# Designing a minibinder for a Bacteroidota DUF1987 domain-containing protein

Target sequence: MMDNIIISPNKSTFGIHFNFEKGLLEFSGTSYPDNAADFFEPLCDWVKKLIVNSKKGITVNFKINYFNTSSSKYIFLILELLSTYYKTNSNLVINWYFFDGEEDMLEAWKEIVDELSLPYNIILQ

Starting binder: DRLSRMIRRIFYIRFRRLRRLIRSGRSPDVKEEARDFLRDYRELADDIDDEDIFEQQMREVLEELLQ

Co-folded model of the target and the binder:
Amino acid sequence: MMDNIIISPNKSTFGIHFNFEKGLLEFSGTSYPDNAADFFEPLCDWVKKLIVNSKKGITVNFKINYFNTSSSKYIFLILELLSTYYKTNSNLVINWYFFDGEEDMLEAWKEIVDELSLPYNIILQ
Amino acid sequence: DRLSRMIRRIFYIRFRRLRRLIRSGRSPDVKEEARDFLRDYRELADDIDDEDIFEQQMREVLEELLQ
């Protein structure tokens, strides 16, 4: 049984809510950490376990205001893991929650998902 | 490779955003974003195959802004 990850958002790192039973990956807020590897590598490891053990499908929610390029590398790595899951399991839902004035962040995020050929939804706020 | 291309595209998008924010003159965060951009670029050097001339020019523009 995998423990859930709950990290409160702060000025420079995402809020995180990863729930194994629900198959939920949720990112919120702003990310420009001093050490991206320290913040994201445990999250990547958790996702590796999720895609091996998930039976109910996976939902990913991006409620992001800002992310820098080092964070985008890890978002790419996480989504790359999910793309391997998607090749054998169509029950993957990826949502971007769009806030007015965040067109550049959406464009950057779309560069990532389009590179991986993943389906997604844009949810207007 | 794919990661390197994606990283370069995102740096381009972020630079274009910074150029837009500078032109608008109404961004209290523009200098902080420029500093983060430059730090980010240095930290990702191992993931970037070779420095592009345009990337060097972008860096020079941002360093001047921070003066």
């Amino acid at each position: 049984m995998m423990d859930n990850i709950i990290i409160s958002p702060n000025k420079s790192t995402f809020g995180i809510h990863f729930n194994f039973e629900k198959g939920l990956l949720e990112f919120s807020g702003t990310s420009y950490p001093d050490n991206a590897a320290d913040f994201f590598e445990p999250l990547c490891d958790w996702v590796k376990k999720l895609i091996v053990n998930s039976k109910k499908g996976i939902t990913v929610n991006f409620k992001i205001n800002y992310f820098n390029t080092s964070s985008s590398k890890y978002i790419f790595l996480i989504l790359e893991l999910l793309s391997t899951y998607y090749k054998t399991n169509s029950n993957l839902v990826i949502n971007w929650y769009f806030f007015d004035g965040e067109e550049d962040m959406l464009e950057a995020w779309k560069e990532i998902v389009d590179e991986l050929s993943l389906p997604y939804n844009i949810i207007l706020q | 490779d794919r990661l390197s291309r994606m990283i370069r595209r995102i740096f381009y998008i972020r630079f274009r955003r910074l150029r837009r924010l500078i032109r608008s003159g109404r961004s209290p965060d523009v200098k902080e974003e420029a500093r983060d951009f430059l730090r980010d670029y240095r930290e990702l050097a191992d993931d970037i195959d070779d420095e592009d001339i345009f990337e060097q020019q972008m860096r020079e523009v941002l360093e001047e802004l921070l003066q």

All structures and binding effects described here are computed predictions, not measurements.

## Round 1

Q: Could you tell me whether F11L is predicted to weaken binding?

A: Yes, it is. The binder's Phe11 rests against target Thr69, and so does leucine. The larger ring may fill the space better, but the contacts alone do not explain the loss.

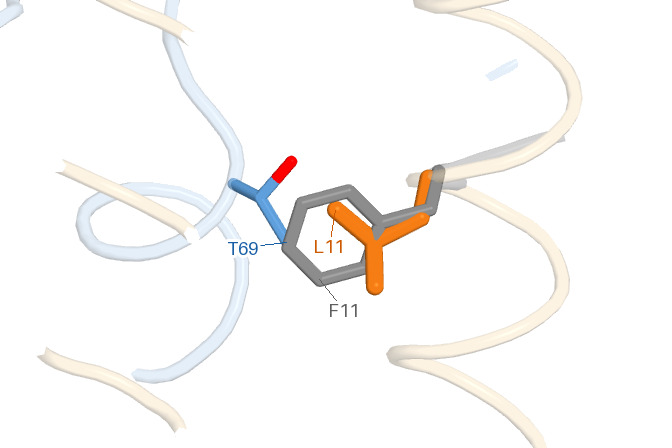
F11L beside target Thr69, with the old side chain gray, the new one orange and the target blue. The close-ups each come from a single predicted structure, whose polar contacts are dashed; the text goes by what most predictions agree on, which may be fewer bonds.

## Round 2

Q: Say we build D40S into the binder. Gain, loss or no real change?

A: No real change is predicted, so Asp40 stays. Serine gives up the aspartate's contact with target Asn68 and its hydrogen bond to the Thr69 backbone, but still hydrogen-bonds to Ser70. A small polar group seems sufficient.

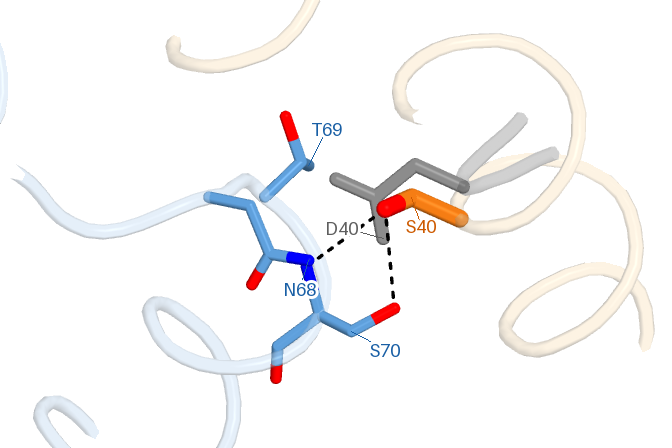
D40S with target Asn68, Thr69 and Ser70.

## Round 3

Q: Is predicted binding gained or reduced with I13F?

A: Greatly reduced. Ile13, in the binder's first helix, lies against target Glu107, Ala108 and Glu111. With phenylalanine, the complex cannot be modelled reliably. A rigid ring may be too bulky where the helices meet.

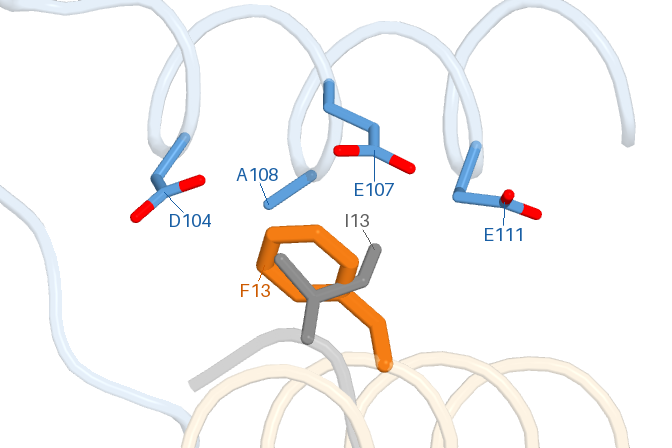
I13F with target Asp104, Glu107, Ala108 and Glu111.

## Round 4

Q: Would D36F make this a weaker binder?

A: Yes, weaker in the prediction. Asp36, in the binder's second helix, hydrogen-bonds to target Tyr66 and Asn68. Phenylalanine cannot make these bonds and leans on target Tyr32 instead, apparently a poor exchange.

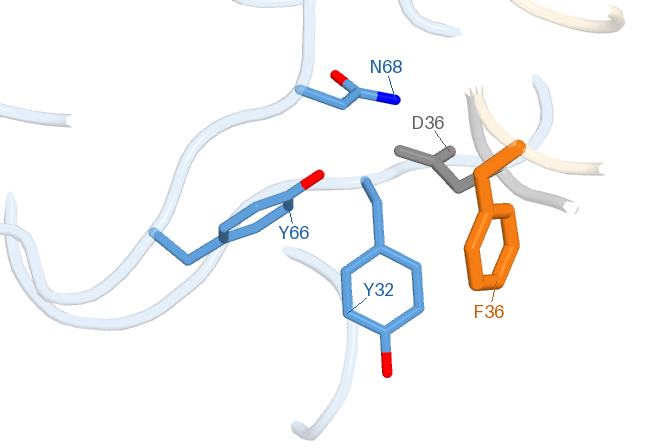
D36F with target Tyr32, Tyr66 and Asn68.

## Round 5

Q: Suppose we introduce R5I+I13E. Gain, loss or no real change?

A: A large predicted loss. The binder's Arg5 forms a salt bridge with target Glu115, and its Ile13 sits among target glutamates. The variant has no dependable modelled arrangement. Removing a positive charge and adding a negative one probably suits this acidic surface badly, though their effects cannot be separated.

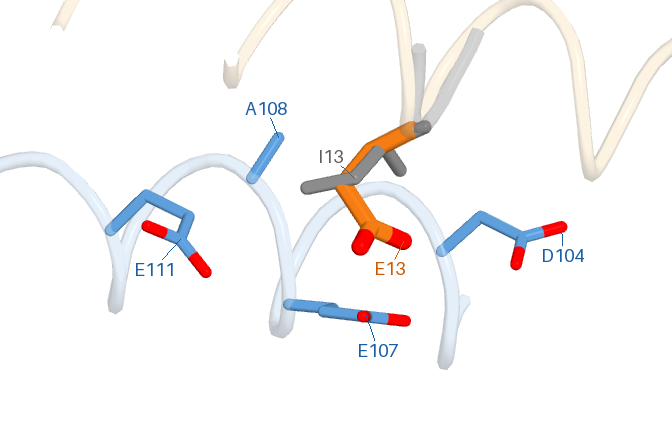
I13E, with the variant laid onto the earlier design's pose, near target Asp104, Glu107, Ala108 and Glu111.

## Round 6

Q: Is binding gained or reduced with I7L?

A: Gained, the prediction says. Ile7, in the binder's first helix, only grazes target Thr69, whereas Leu7 settles against target Lys73. Leucine branches farther from the backbone, which may help it reach the lysine's nonpolar stem. I7L is carried forward in the best design so far.

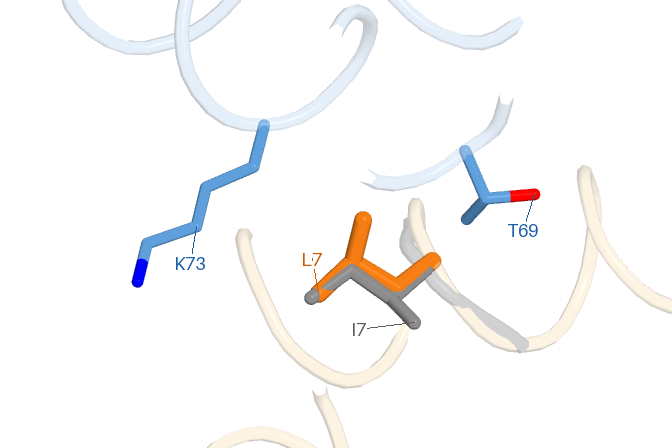
I7L with target Thr69 and Lys73.

## Round 7

Q: Might R14Q+D40N weaken binding?

A: No, predicted binding is about equivalent, and neither replacement is kept. The binder's Gln14 trades arginine's hydrogen bonds with target Tyr66 and Thr69 for bonding to the Phe67 backbone. Its Asn40 holds target Ser70 but lets go of Asn68 and Thr69. Neutral polar groups seem adequate together here.

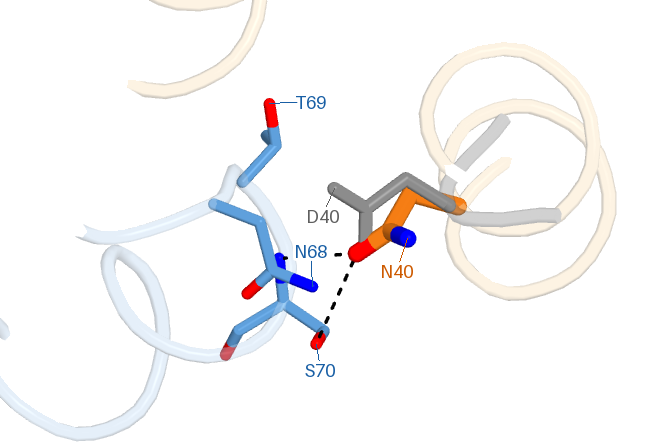
D40N with target Asn68, Thr69 and Ser70.

## Round 8

Q: Say we make R9L+D36N. Gain, loss or no real change?

A: A large computed loss. The binder's Leu9 cannot form arginine's salt bridges with target Glu111 and Glu115, while its Asn36 loses the aspartate's hold on target Tyr32 and Asn68. Binder Asp40 also stops hydrogen-bonding to target Ser70. Either replacement, or both, could be responsible.

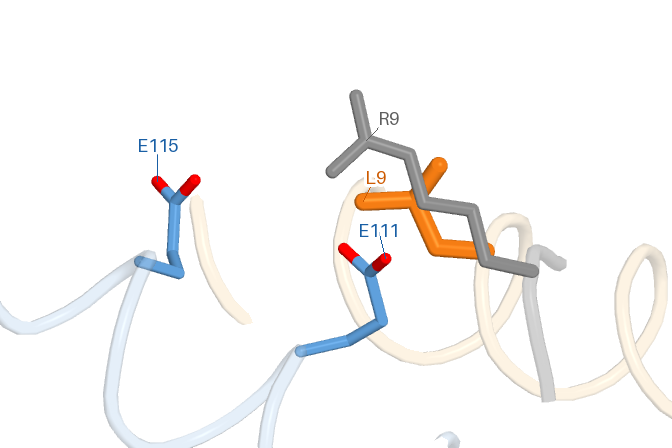
R9L with target Glu111 and Glu115.

## Round 9

Q: Is modelled binding gained or reduced with R9Y+R14L?

A: Neither; it is about unchanged, and both arginines stay. The binder's Tyr9 gives up salt bridges but hydrogen-bonds to target Glu107 and still touches Glu111. Its Leu14 exchanges hydrogen bonding for packing against target Asn68, Thr69 and Met105. The new contacts may offset the lost ones.

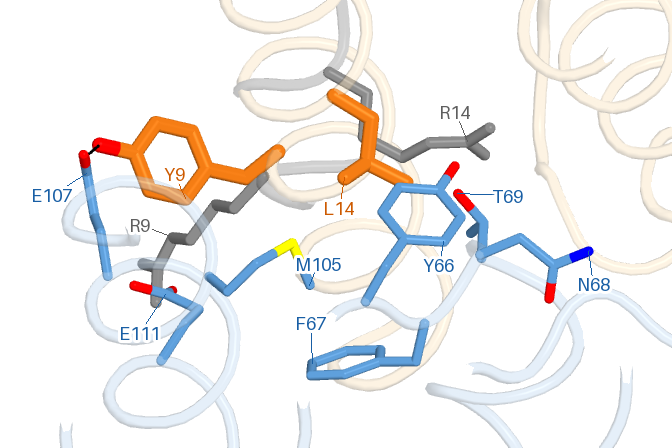
R9Y+R14L with target Tyr66, Phe67, Asn68, Thr69, Met105, Glu107 and Glu111.

## Round 10

Q: Could you tell me whether I10H+R39K makes a weaker binder?

A: Not weaker; predicted to be stronger, in fact. The binder's Ile10 touches target Thr69, Ser72, Ala108 and Ile112. His10 leaves the latter pair, nestles against target Phe67 and Asn68, and hydrogen-bonds to Thr69 and the Phe67 backbone. A compact polar ring plausibly suits this loop's available bonding partners.

The binder's Arg39 bonds to the backbone of target Tyr32 and pairs with the charge of Asp34; Lys39 instead lies against Asp34 and bonds to its backbone. Neither replacement can take sole credit. Both join I7L in the best design so far.

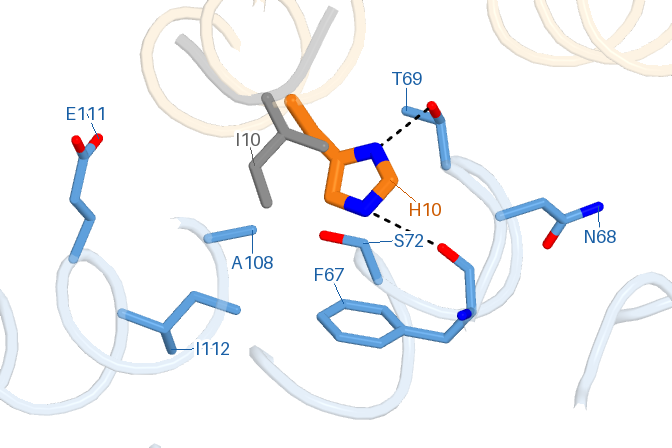
I10H with target Phe67, Asn68, Thr69, Ser72, Ala108 and Ile112.

## Round 11

Q: Suppose we introduce I48L. Gain, loss or no real change?

A: No real change in predicted binding. Position 48 lies in a binder loop, where neither side chain makes lasting contact with the target. Ile48 stays.

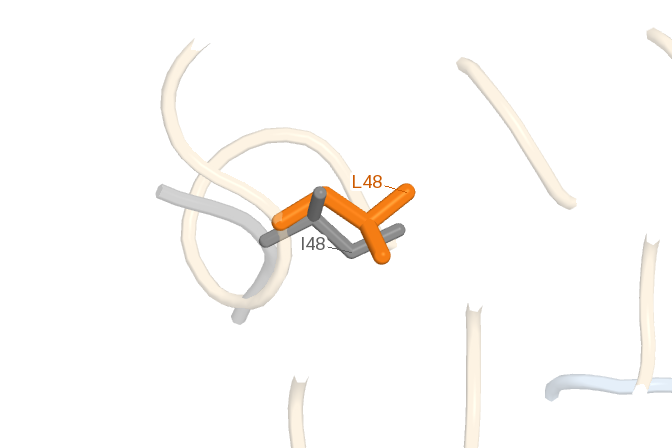
I48L, with no target residue near enough to draw.

## Round 12

Q: Is predicted binding gained or reduced with R2T?

A: Neither, so Arg2 remains. At the start of the binder's first helix, threonine still touches target Phe76 and Glu115 but loses the salt bridge to Glu115. That charge pair appears dispensable.

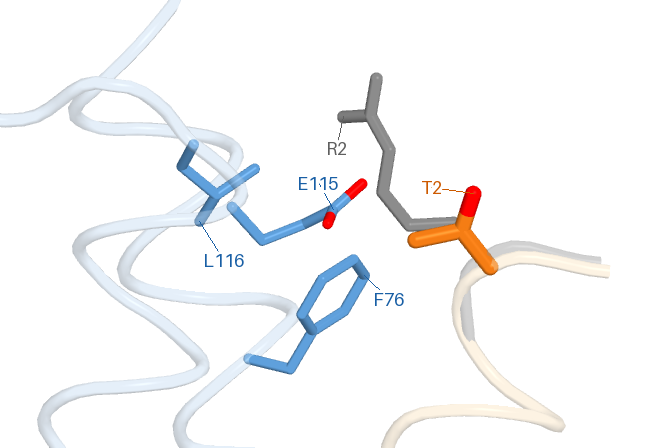
R2T with target Phe76, Glu115 and Leu116.

## Round 13

Q: Would E32A weaken binding?

A: No, it is computed to be about equivalent, and Glu32 stays. This binder glutamate forms a salt bridge with target Lys11 and hydrogen-bonds to target Tyr32; alanine engages neither. Such polar contacts may gain little over contact with water.

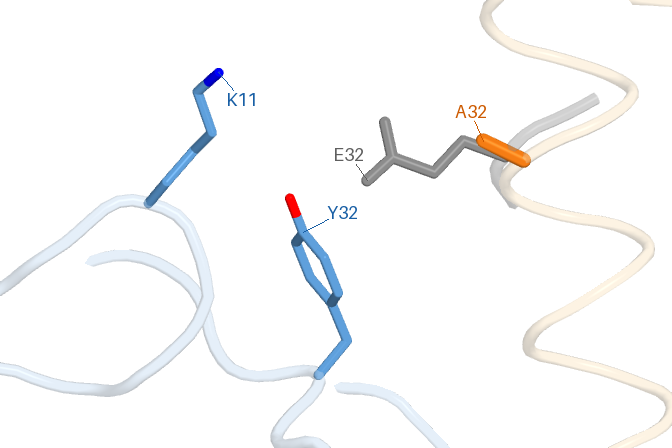
E32A with target Lys11 and Tyr32.

## Round 14

Q: Say we build in R14T+R20I. Gain, loss or no real change?

A: A large predicted loss. The binder's Thr14 scarcely reaches target Tyr66 and Thr69, the arginine's hydrogen-bond partners, and its Ile20 loses the salt bridge to target Asp104. Since glutamine and leucine are tolerated at position 14 in other pairs, threonine may be too short, but R20I could equally be responsible.

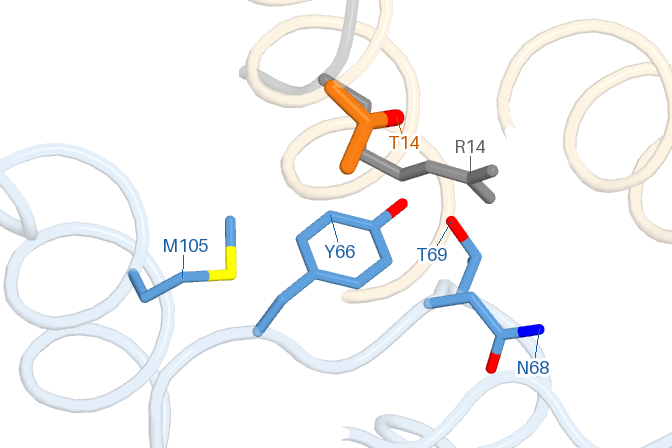
R14T with target Tyr66, Asn68, Thr69 and Met105.

## Round 15

Q: Is binding gained or reduced with F11L+L44F?

A: Reduced, in the model. Like their predecessors, the binder's Leu11 touches target Thr69 and its Phe44 touches Thr69 and Ser70. However, binder Asp40 loses hydrogen bonds to target Asn68 and Ser70. The new ring may disturb it, although F11L already fares worse alone in round 1.

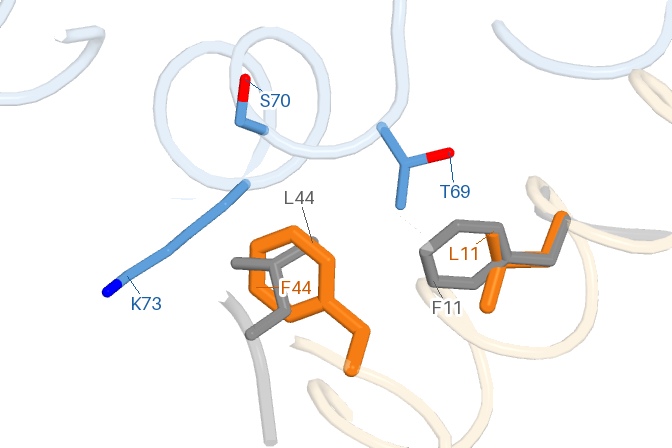
F11L+L44F with target Thr69, Ser70 and Lys73.

## Round 16

Q: Might M6L make this a weaker binder?

A: Not weaker, just about equivalent by prediction. The binder's Leu6 keeps methionine's contacts with target Phe76 and Ile112 and adds Glu111 and Glu115. Either side chain seems to cover this hydrophobic patch adequately. Met6 stays.

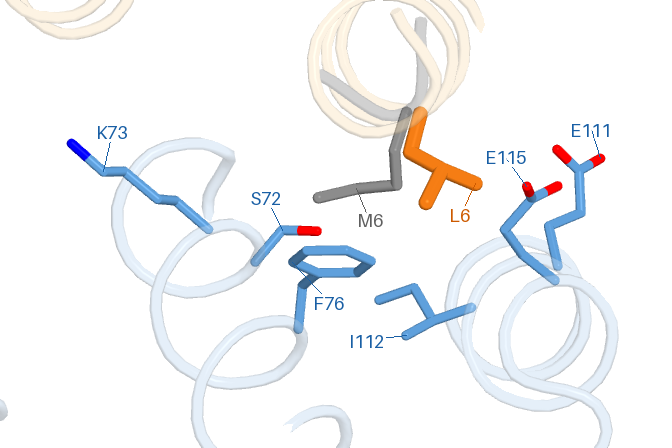
M6L with target Phe76, Glu111, Ile112 and Glu115.

## Round 17

Q: Suppose we make I13F+K39H. Gain, loss or no real change?

A: A large loss is predicted. The binder's Phe13 trades contact with target Asp104 for Glu111, while nearby binder Arg9 loses its salt bridge to target Glu107. Unlike lysine, the binder's His39 only brushes target Asp34. Round 3 suggests that Phe13 could explain the loss, though K39H may contribute.

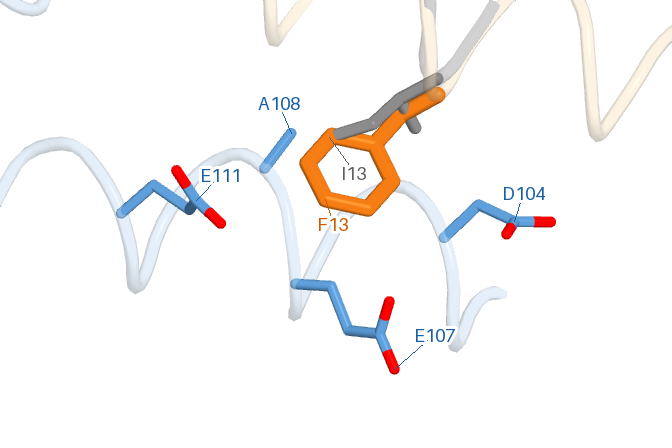
I13F beside target Asp104, Glu107, Ala108 and Glu111.

## Round 18

Q: Is computed binding gained or reduced with H10Y+R17Y?

A: Sharply reduced. The binder's Tyr10 touches only target Ser72, losing histidine's hydrogen bonds to Phe67 and Thr69. Its Tyr17 meets target Met105 instead of arginine's partners, Tyr66 and Asp104. Tyrosine may be too long for position 10, but neither replacement is tested alone.

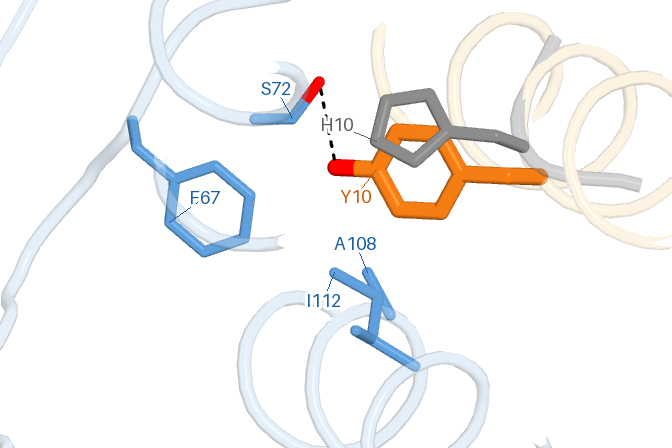
H10Y, with the old binder laid onto the new pose, near target Phe67, Ser72, Ala108 and Ile112.

## Round 19

Q: Could you tell me whether M6Y weakens binding?

A: No, predicted binding is about the same, so Met6 stays. The binder's Tyr6 still covers target Phe76 and Ile112, adding contact with Ser72 and a hydrogen bond to the Ala108 backbone. The site apparently has room for a ring without rewarding it.

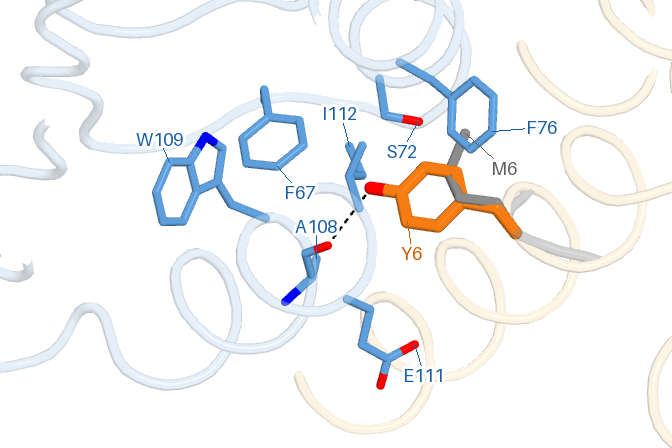
M6Y with target Ser72, Phe76, Ala108 and Ile112.

## The resulting design

The best design overall carries I7L+I10H+R39K. It is predicted to bind far better than the starting binder, and its interface is modelled with confidence.

Final sequence: DRLSRMLRRHFYIRFRRLRRLIRSGRSPDVKEEARDFLKDYRELADDIDDEDIFEQQMREVLEELLQ

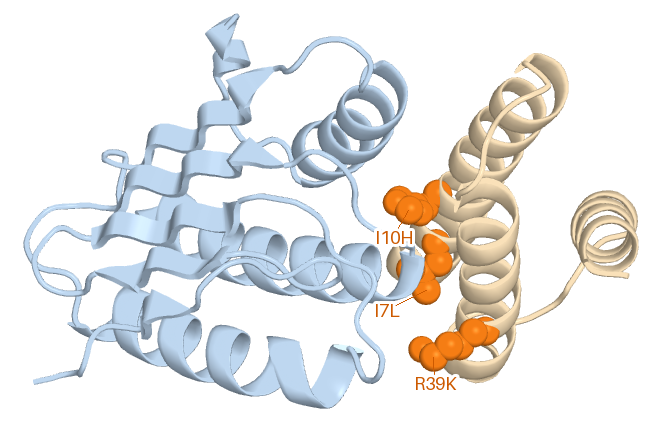
The whole final complex, with the target pale blue, the binder pale orange and the side chains changed by I7L+I10H+R39K as orange spheres.

## What this target wants

Around target residues Phe67 to Lys73, the predictions favor close packing combined with hydrogen bonds. In the binder, that means leucine at 7, phenylalanine over leucine at 11, and histidine at 10, whose benefit is seen only together with lysine at 39, facing target Asp34. They also favor keeping binder Asp36 and a small polar residue at 40 that can bond to target Ser70. Binder position 14 seems to need reach more than charge.

Along the target's acidic helix, Asp104 to Glu115, the predictions favor the binder's compact Ile13 surrounded by arginines at 5, 9, 16, 17 and 20, though no single arginine is shown to be essential. Over target Phe76 and Ile112, binder position 6 accepts methionine, leucine or tyrosine. The replacements tried at binder positions 2, 32 and 48 matter little.

The predictions argue against phenylalanine at binder positions 13 and 36. With less certainty, because each comes from a paired change, they also disfavor an acid at 13, tyrosine at 10, threonine at 14, and aliphatic replacements for the arginines at 5, 9 and 20.